# Designing a minibinder for a LysM domain

This site poses a problem of mixed chemistry. On the target, a LysM domain-containing protein from Dysgonomonadaceae, two loops expose backbone groups, while acidic, basic and nonpolar side chains lie close together. A 93-residue helical minibinder must complement them all. Every structure and outcome here is computed rather than measured.

Target sequence: MEPVTPPVPHQEIKTVVLSEGKTLRLLALDLWGNREFWVYIYLANKDKIPNPNRVPSGTTLVLPEKSAYPINAADPHSVAKAKSLGDEVLRAF

Starting binder: SDILSKLRTGIYKALIDALEGKEDPHEALNQFANQGGDEVIEELFQEAEKELKKKVGDDPKKRKKYKKKFDKVRDEVMKEVVKEFKKKKKKKQ

Computed backbone of the complex, before any changes:
């Protein structure tokens, strides 16, 4: 089964529940191959994550479309962009 | 094995230090990861891989098998530490 998108053409929603002992970085590693992509999970869920350092287990997280951000674990520029953005986000907390 | 035991001990120690005094261990894990904790764990993985190379060389099948075991050790230790923190908190109440 390869359900990538919902049938609604203007909204594509994939979700995951953050399990006990998992972090946004580990979730990004499992899903997209590099922990630095955690920031895109945060940005897509800002309404549920007031502080990226304090994300409870059991939180249902909306995963952005991979095409919405430059997510390519094999591309060092993609990883560097994600790291830079994540560092910028964390400076506010 | 001795490699896995050393890895487990190193991760356990880093997490216990990071979670000391925190109110919510799962939220504290996110903070730990975002504040340099992932780099600490990655260094422990690199040390374990260096020891593995000395014992079994660069055999791709063995390396892949141990990478899965390293990930499992990390996940198990993270869950164990959260469980221990919650148990300790119940005693103080």
């Amino acid at each position: 089964m390869e359900p990538v998108t919902p049938p609604v053409p203007h909204q594509e929603i994939k979700t995951v529940v953050l399990s006990e002992g998992k972090t946004l970085r580990l979730l990004a590693l499992d899903l997209w191959g590099n922990r630095e992509f955690w920031v895109y999970i945060y940005l897509a869920n800002k309404d549920k994550i007031p502080n990226p350092n304090r994300v409870p287990s059991g939180t249902t997280l909306v995963l952005p479309e991979k095409s919405a951000y430059p997510i390519n674990a094999a591309d060092p520029h993609s990883v560097a962009k994600a790291k830079s953005l994540g560092d910028e986000v964390l400076r506010a907390f | 094995s001795d490699i896995l035991s050393k890895l487990r001990t190193g991760i356990y120690k880093a997490l216990i230090d990071a979670l000391e005094g925190k109110e919510d261990p799962h939220e504290a894990l996110n903070q730990f990861a975002n504040q340099g904790g992932d780099e600490v764990i990655e260094e422990l993985f690199q040390e374990a891989e260096k020891e593995l190379k000395k014992k079994v060389g660069d055999d791709p099948k063995k390396r892949k098998k141990y990478k899965k075991k390293f990930d499992k050790v990390r996940d198990e230790v993270m869950k164990e530490v959260v469980k221990e923190f919650k148990k300790k908190k119940k005693k103080k109440q």

## 1. V82->M

Binder V82, on helix 4, packs against target E20. The predicted verdict on V82->M is that binding worsens. The variant has no reliable pose, so the cause is uncertain, but methionine may be too long for this position.

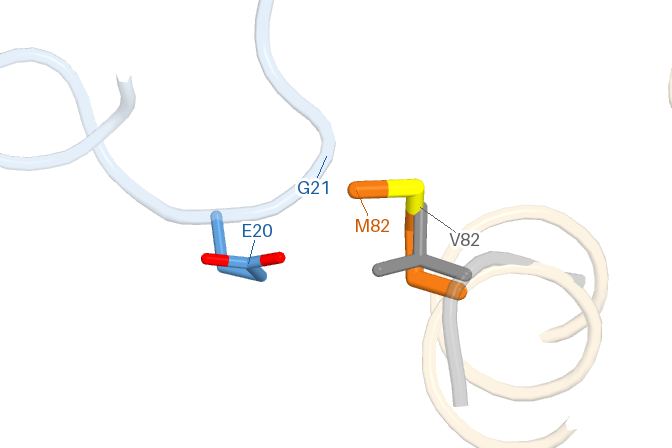
V82->M overlaid on the earlier pose near target E20 and G21, with the old side chain gray, the new orange and target residues blue. In every panel, a dashed line is a polar contact in that particular model; the discussion ignores those that don't recur across predictions.

## 2. Q31->K and Q35->Y

On helix 2, binder Q31 packs against target N53 and shares a backbone hydrogen bond with it, while binder Q35 only grazes it. Predicted affinity declines sharply from the best design so far. No convincing complex emerges, and neither substitution can be blamed individually.

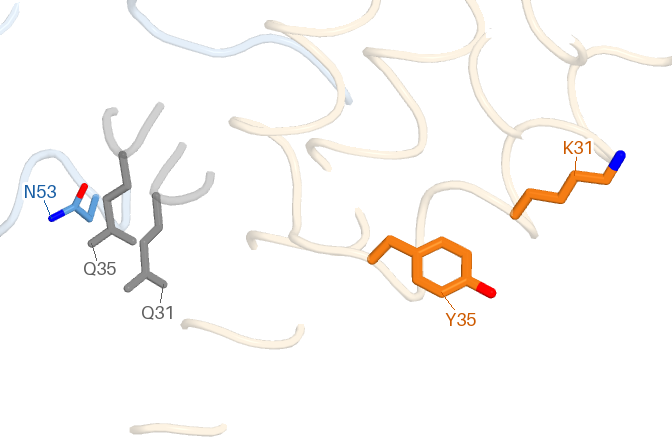
Q31->K and Q35->Y overlaid on the earlier pose near target N53.

## 3. Q31->A

Binder Q31 meets target N53 through packing and its backbone. With alanine there, the target is expected to find a tighter partner, and Q31->A is kept. Both contacts survive, and binder H26 gains packing against target K22. A backbone hydrogen bond needs no long side chain, and alanine probably helps by favoring the helix.

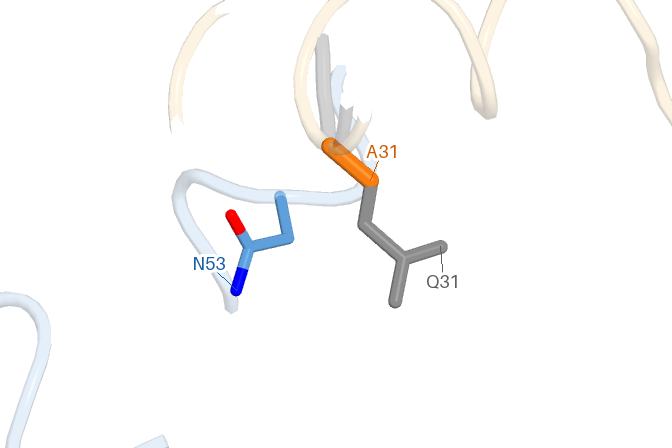
Q31->A beside target N53.

## 4. E20->K and A31->Q

The binder's own E20, in a loop, has no lasting target contact, while its A31 packs and hydrogen-bonds with target N53. This variant is predicted to bind worse. Binder K20 makes no lasting contact either, and Q31 keeps the packing but loses the bond. Undoing the alanine substitution plausibly explains the decline, though lysine may contribute.

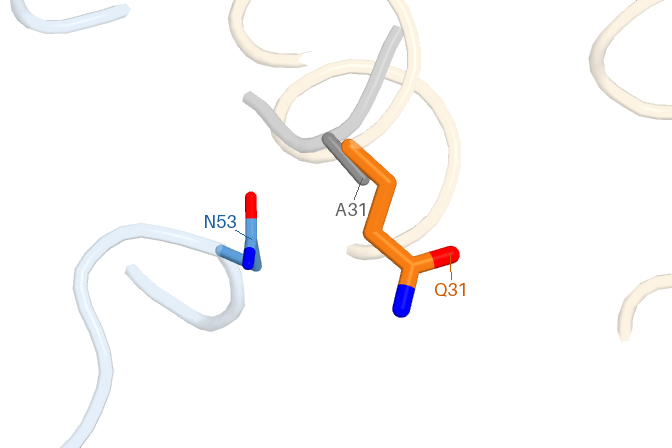
A31->Q beside target N53.

## 5. E42->D and K86->I

Binder E42, on helix 3, forms a salt bridge with target R35, and binder K86, on helix 4, forms one with target E20. The computed verdict is much weaker binding. D42 retains its bridge, but I86 scarcely reaches target E20, and binder H26 loses its bond to the target S57 backbone. The missing charge pair is the likelier cause, although neither substitution is tested alone.

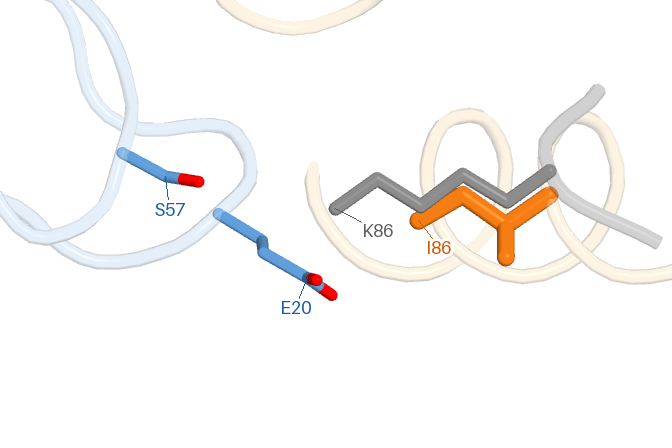
K86->I with target E20 and S57.

## 6. L29->A and E42->H

Binder L29, on helix 2, rests on target G21, and binder E42 pairs with target R35. Modelled affinity falls far below the best design so far. No dependable pose is found. Alanine offers less packing surface and histidine lacks the negative charge, so either could be responsible.

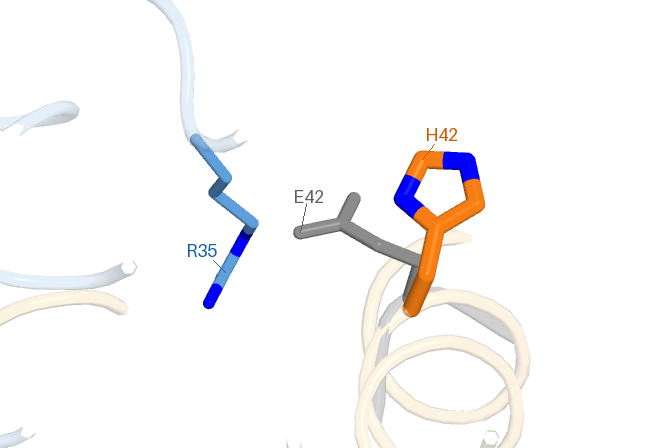
E42->H overlaid on the earlier pose near target R35.

## 7. K79->L

Binder K79, on helix 4, only brushes target E20 and G21. Introducing leucine is predicted to give the target a tighter partner, and K79->L is carried forward. L79 packs against target E20, although binder M78 leaves target G21. Leucine probably covers the glutamate's methylene groups, which offer nonpolar surface despite the nearby charge.

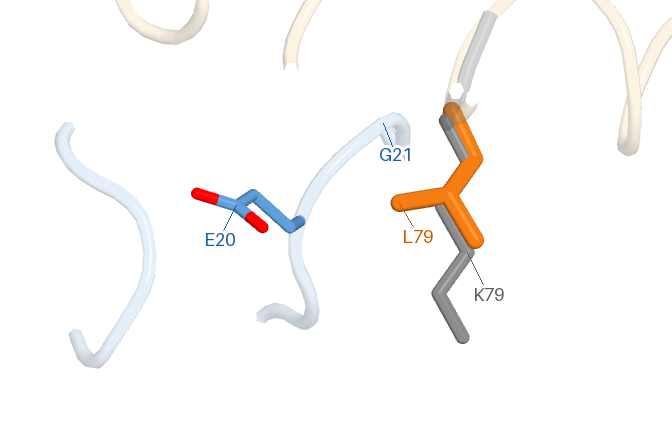
K79->L with target E20 and G21.

## 8. L79->R

Binder L79 now lies against target E20. The arginine variant is expected to bind worse, so leucine stays. R79 hardly contacts target E20 or G21, and binder H26 loses packing and its bond to the target V55 backbone. Neither lysine nor arginine forms a salt bridge here, suggesting that this position rewards packing over charge.

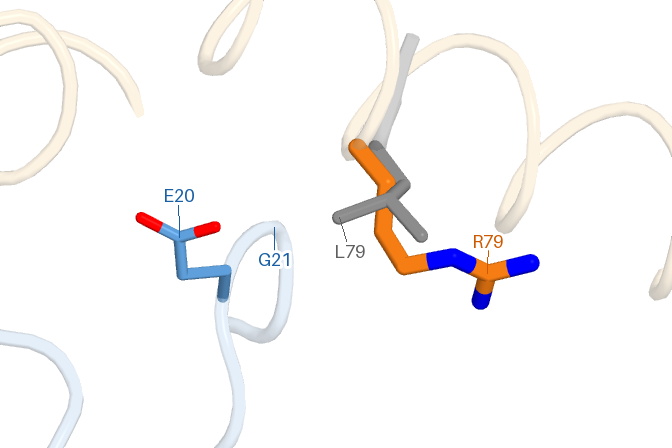
L79->R with target E20 and G21.

## 9. N34->D and V82->N

Binder N34, on helix 2, hydrogen-bonds to target R25, N53 and the P52 backbone, and packs against target L90. Binder V82 contacts target E20. Binding is predicted to worsen greatly, and no credible pose remains. Aspartate cannot donate the amide's hydrogen bonds, while asparagine makes a nonpolar position polar. Both could matter.

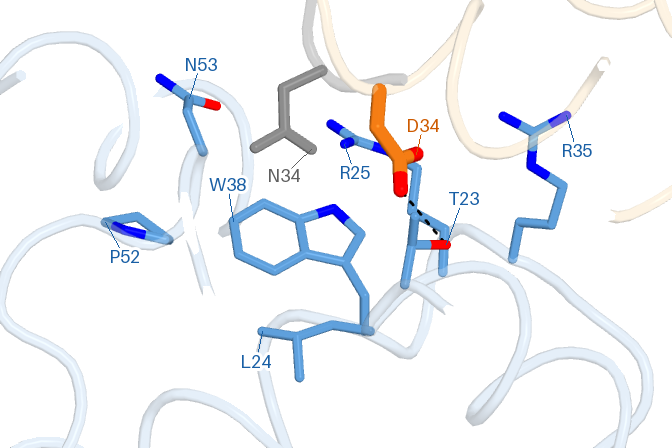
N34->D among target T23, L24, R25, R35, W38, P52 and N53.

## 10. R74->H

Binder R74, on helix 4, packs against target L26, near the similarly charged target R35. Computed affinity drops steeply from the best design so far. The variant's pose is unresolved, but arginine's long aliphatic stem may supply packing that histidine cannot, outweighing any repulsion.

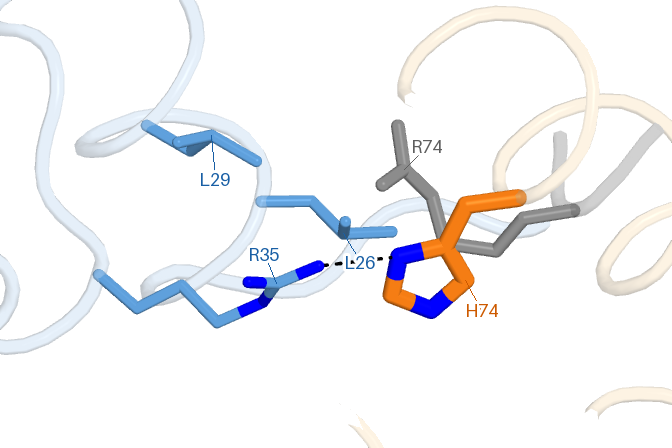
R74->H overlaid on the earlier pose near target L26, L29 and R35.

## 11. D38->S

Binder D38, on helix 3, packs against and forms salt bridges with target R25 and R35. With serine in its place, the target is expected to find a looser partner. S38 makes only marginal contact with either arginine, and binder E27 loses its bridge to target R54. This basic patch apparently calls for a carboxylate.

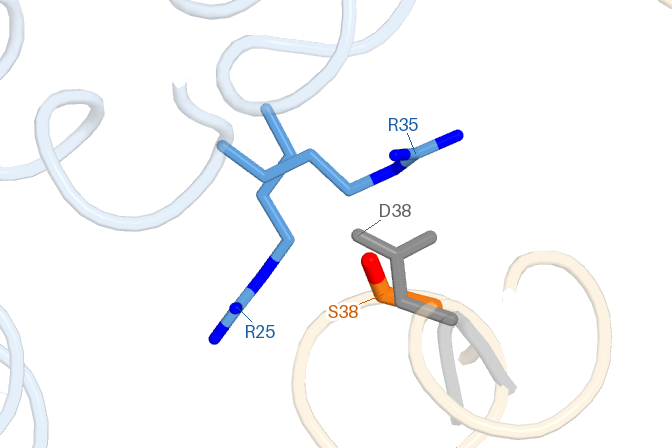
D38->S with target R25 and R35.

## 12. N30->Q and F70->L

Binder N30, on helix 2, packs against target T23, N53 and V55 and bonds to the target L24 backbone. Binder F70, on helix 4, has no persistent target contact. This variant is predicted to bind better, and both substitutions are kept.

Q30 adds a bond to the target K22 backbone, and binder L29 and A33 gain packing against target T23, though binder A31 loses its backbone bond. Glutamine's extra reach may explain the gain, but L70, still away from the target, could act indirectly.

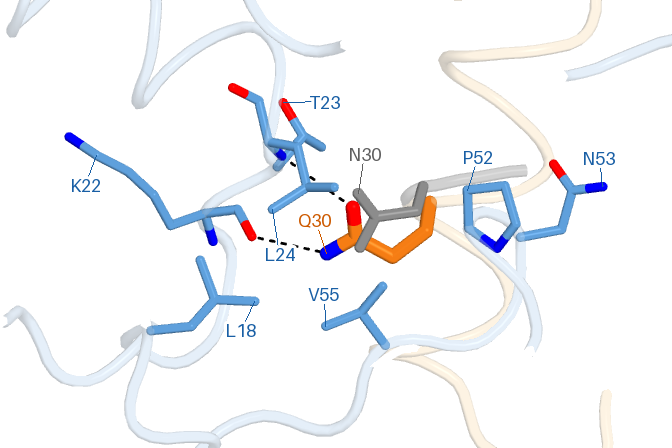
N30->Q among target L18, K22, T23, L24, P52, N53 and V55.

## 13. D38->E

Binder D38 now packs against target R25 and R35, with a salt bridge to R35. The modelled verdict on D38->E is weaker binding. Glutamate preserves these contacts, but binder A33 loses its packing against target T23. Charge alone seems insufficient, and the longer side chain may disturb the neighboring fit.

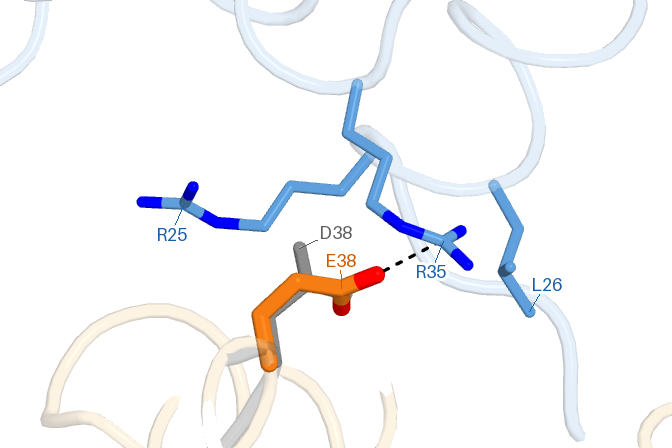
D38->E with target R25, L26 and R35.

## 14. A31->Y and A33->W

On helix 2, binder A31 now lightly touches target N53, and binder A33 packs against target T23. Predicted affinity declines markedly from the best design so far. No trustworthy pose results. Two aromatic rings probably crowd the helix against the target loops, though their separate effects are unknown.

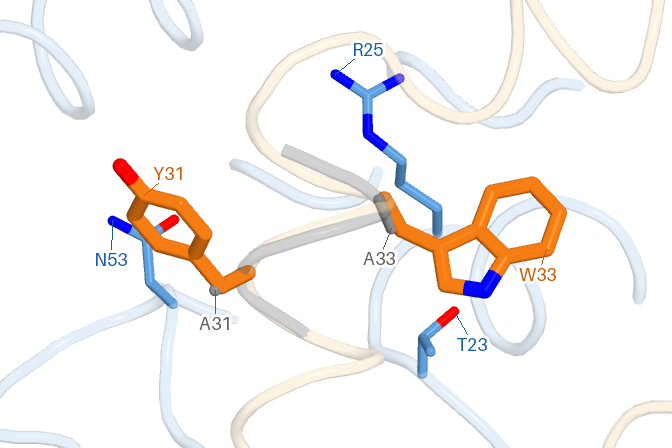
A31->Y and A33->W with target T23, R25 and N53.

## 15. E27->I and F32->Y

On helix 2, binder E27 packs against target R54 and P56 and forms a salt bridge with R54, while binder F32 has no sustained target contact. With both substitutions, the target is expected to find a tighter partner, and the pair is retained.

I27 gives up the bridge but extends its packing to target V55. Binder A31 regains its backbone bond, while Q30 loses its bond to target L24. Broader nonpolar contact may outweigh the charge pair, although Y32 could contribute without touching the target.

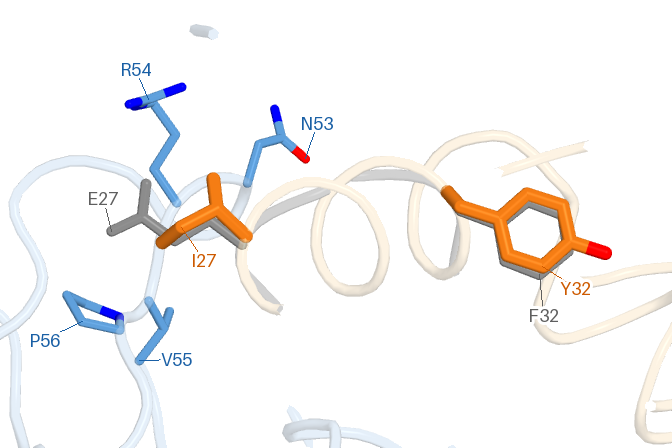
E27->I and F32->Y with target N53, R54, V55 and P56.

## 16. M78->D

Binder M78, on helix 4, packs against target L26. The aspartate variant is predicted to bind far worse. D78 contacts target G21 instead. Binder D38 regains its bridge to target R25, but I27 loses target P56, and Q30 trades its target K22 backbone bond for one to V55. A short, charged side chain is probably poor cover for leucine.

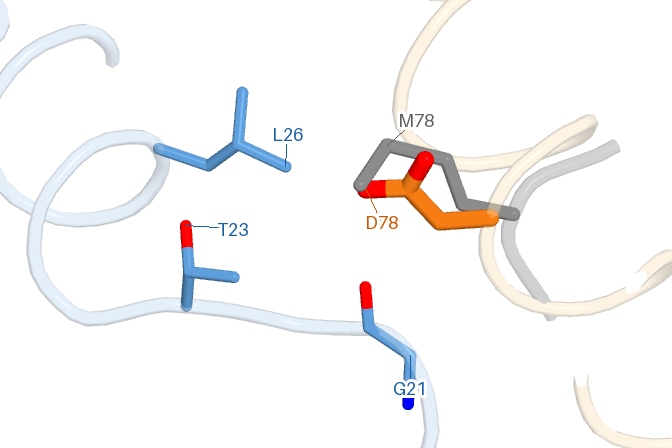
M78->D with target G21, T23 and L26.

## What this target wants

The best design overall is variant 15, which carries E27->I, N30->Q, Q31->A, F32->Y, F70->L and K79->L. It has a confidently modelled interface and is predicted to bind far better than the starting binder.

Final binder: SDILSKLRTGIYKALIDALEGKEDPHIALQAYANQGGDEVIEELFQEAEKELKKKVGDDPKKRKKYKKKLDKVRDEVMLEVVKEFKKKKKKKQ

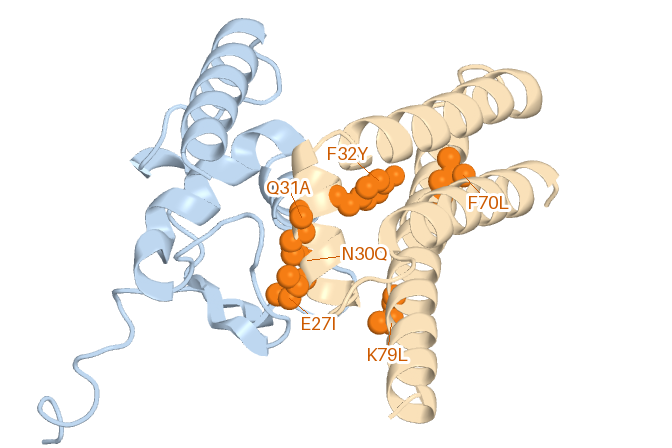
The final complex, with the target pale blue, the binder pale orange and side chains that differ from the start as orange spheres.

On binder helix 2, the predictions favor H26, Q30 and N34 for hydrogen bonds to the target's loop backbones, nonpolar I27 and L29 for packing, and small alanines at 31 and 33. Several of these preferences rest on paired substitutions, and H26 is never varied.

On helix 3, they favor acids facing target R25 and R35, specifically aspartate at 38, with glutamate retained at 42. On helix 4, they favor the long side chains of R74 and M78 over target L26, and nonpolar L79 and V82 against target E20, with K86 supplying the opposite charge.

The predictions argue against bulk at binder positions 31 and 33, methionine at 82, histidine at 74, aspartate at 78 and positive charge at 79. They also discourage removing the amide at 34 or the charges at 38, 42 and 86.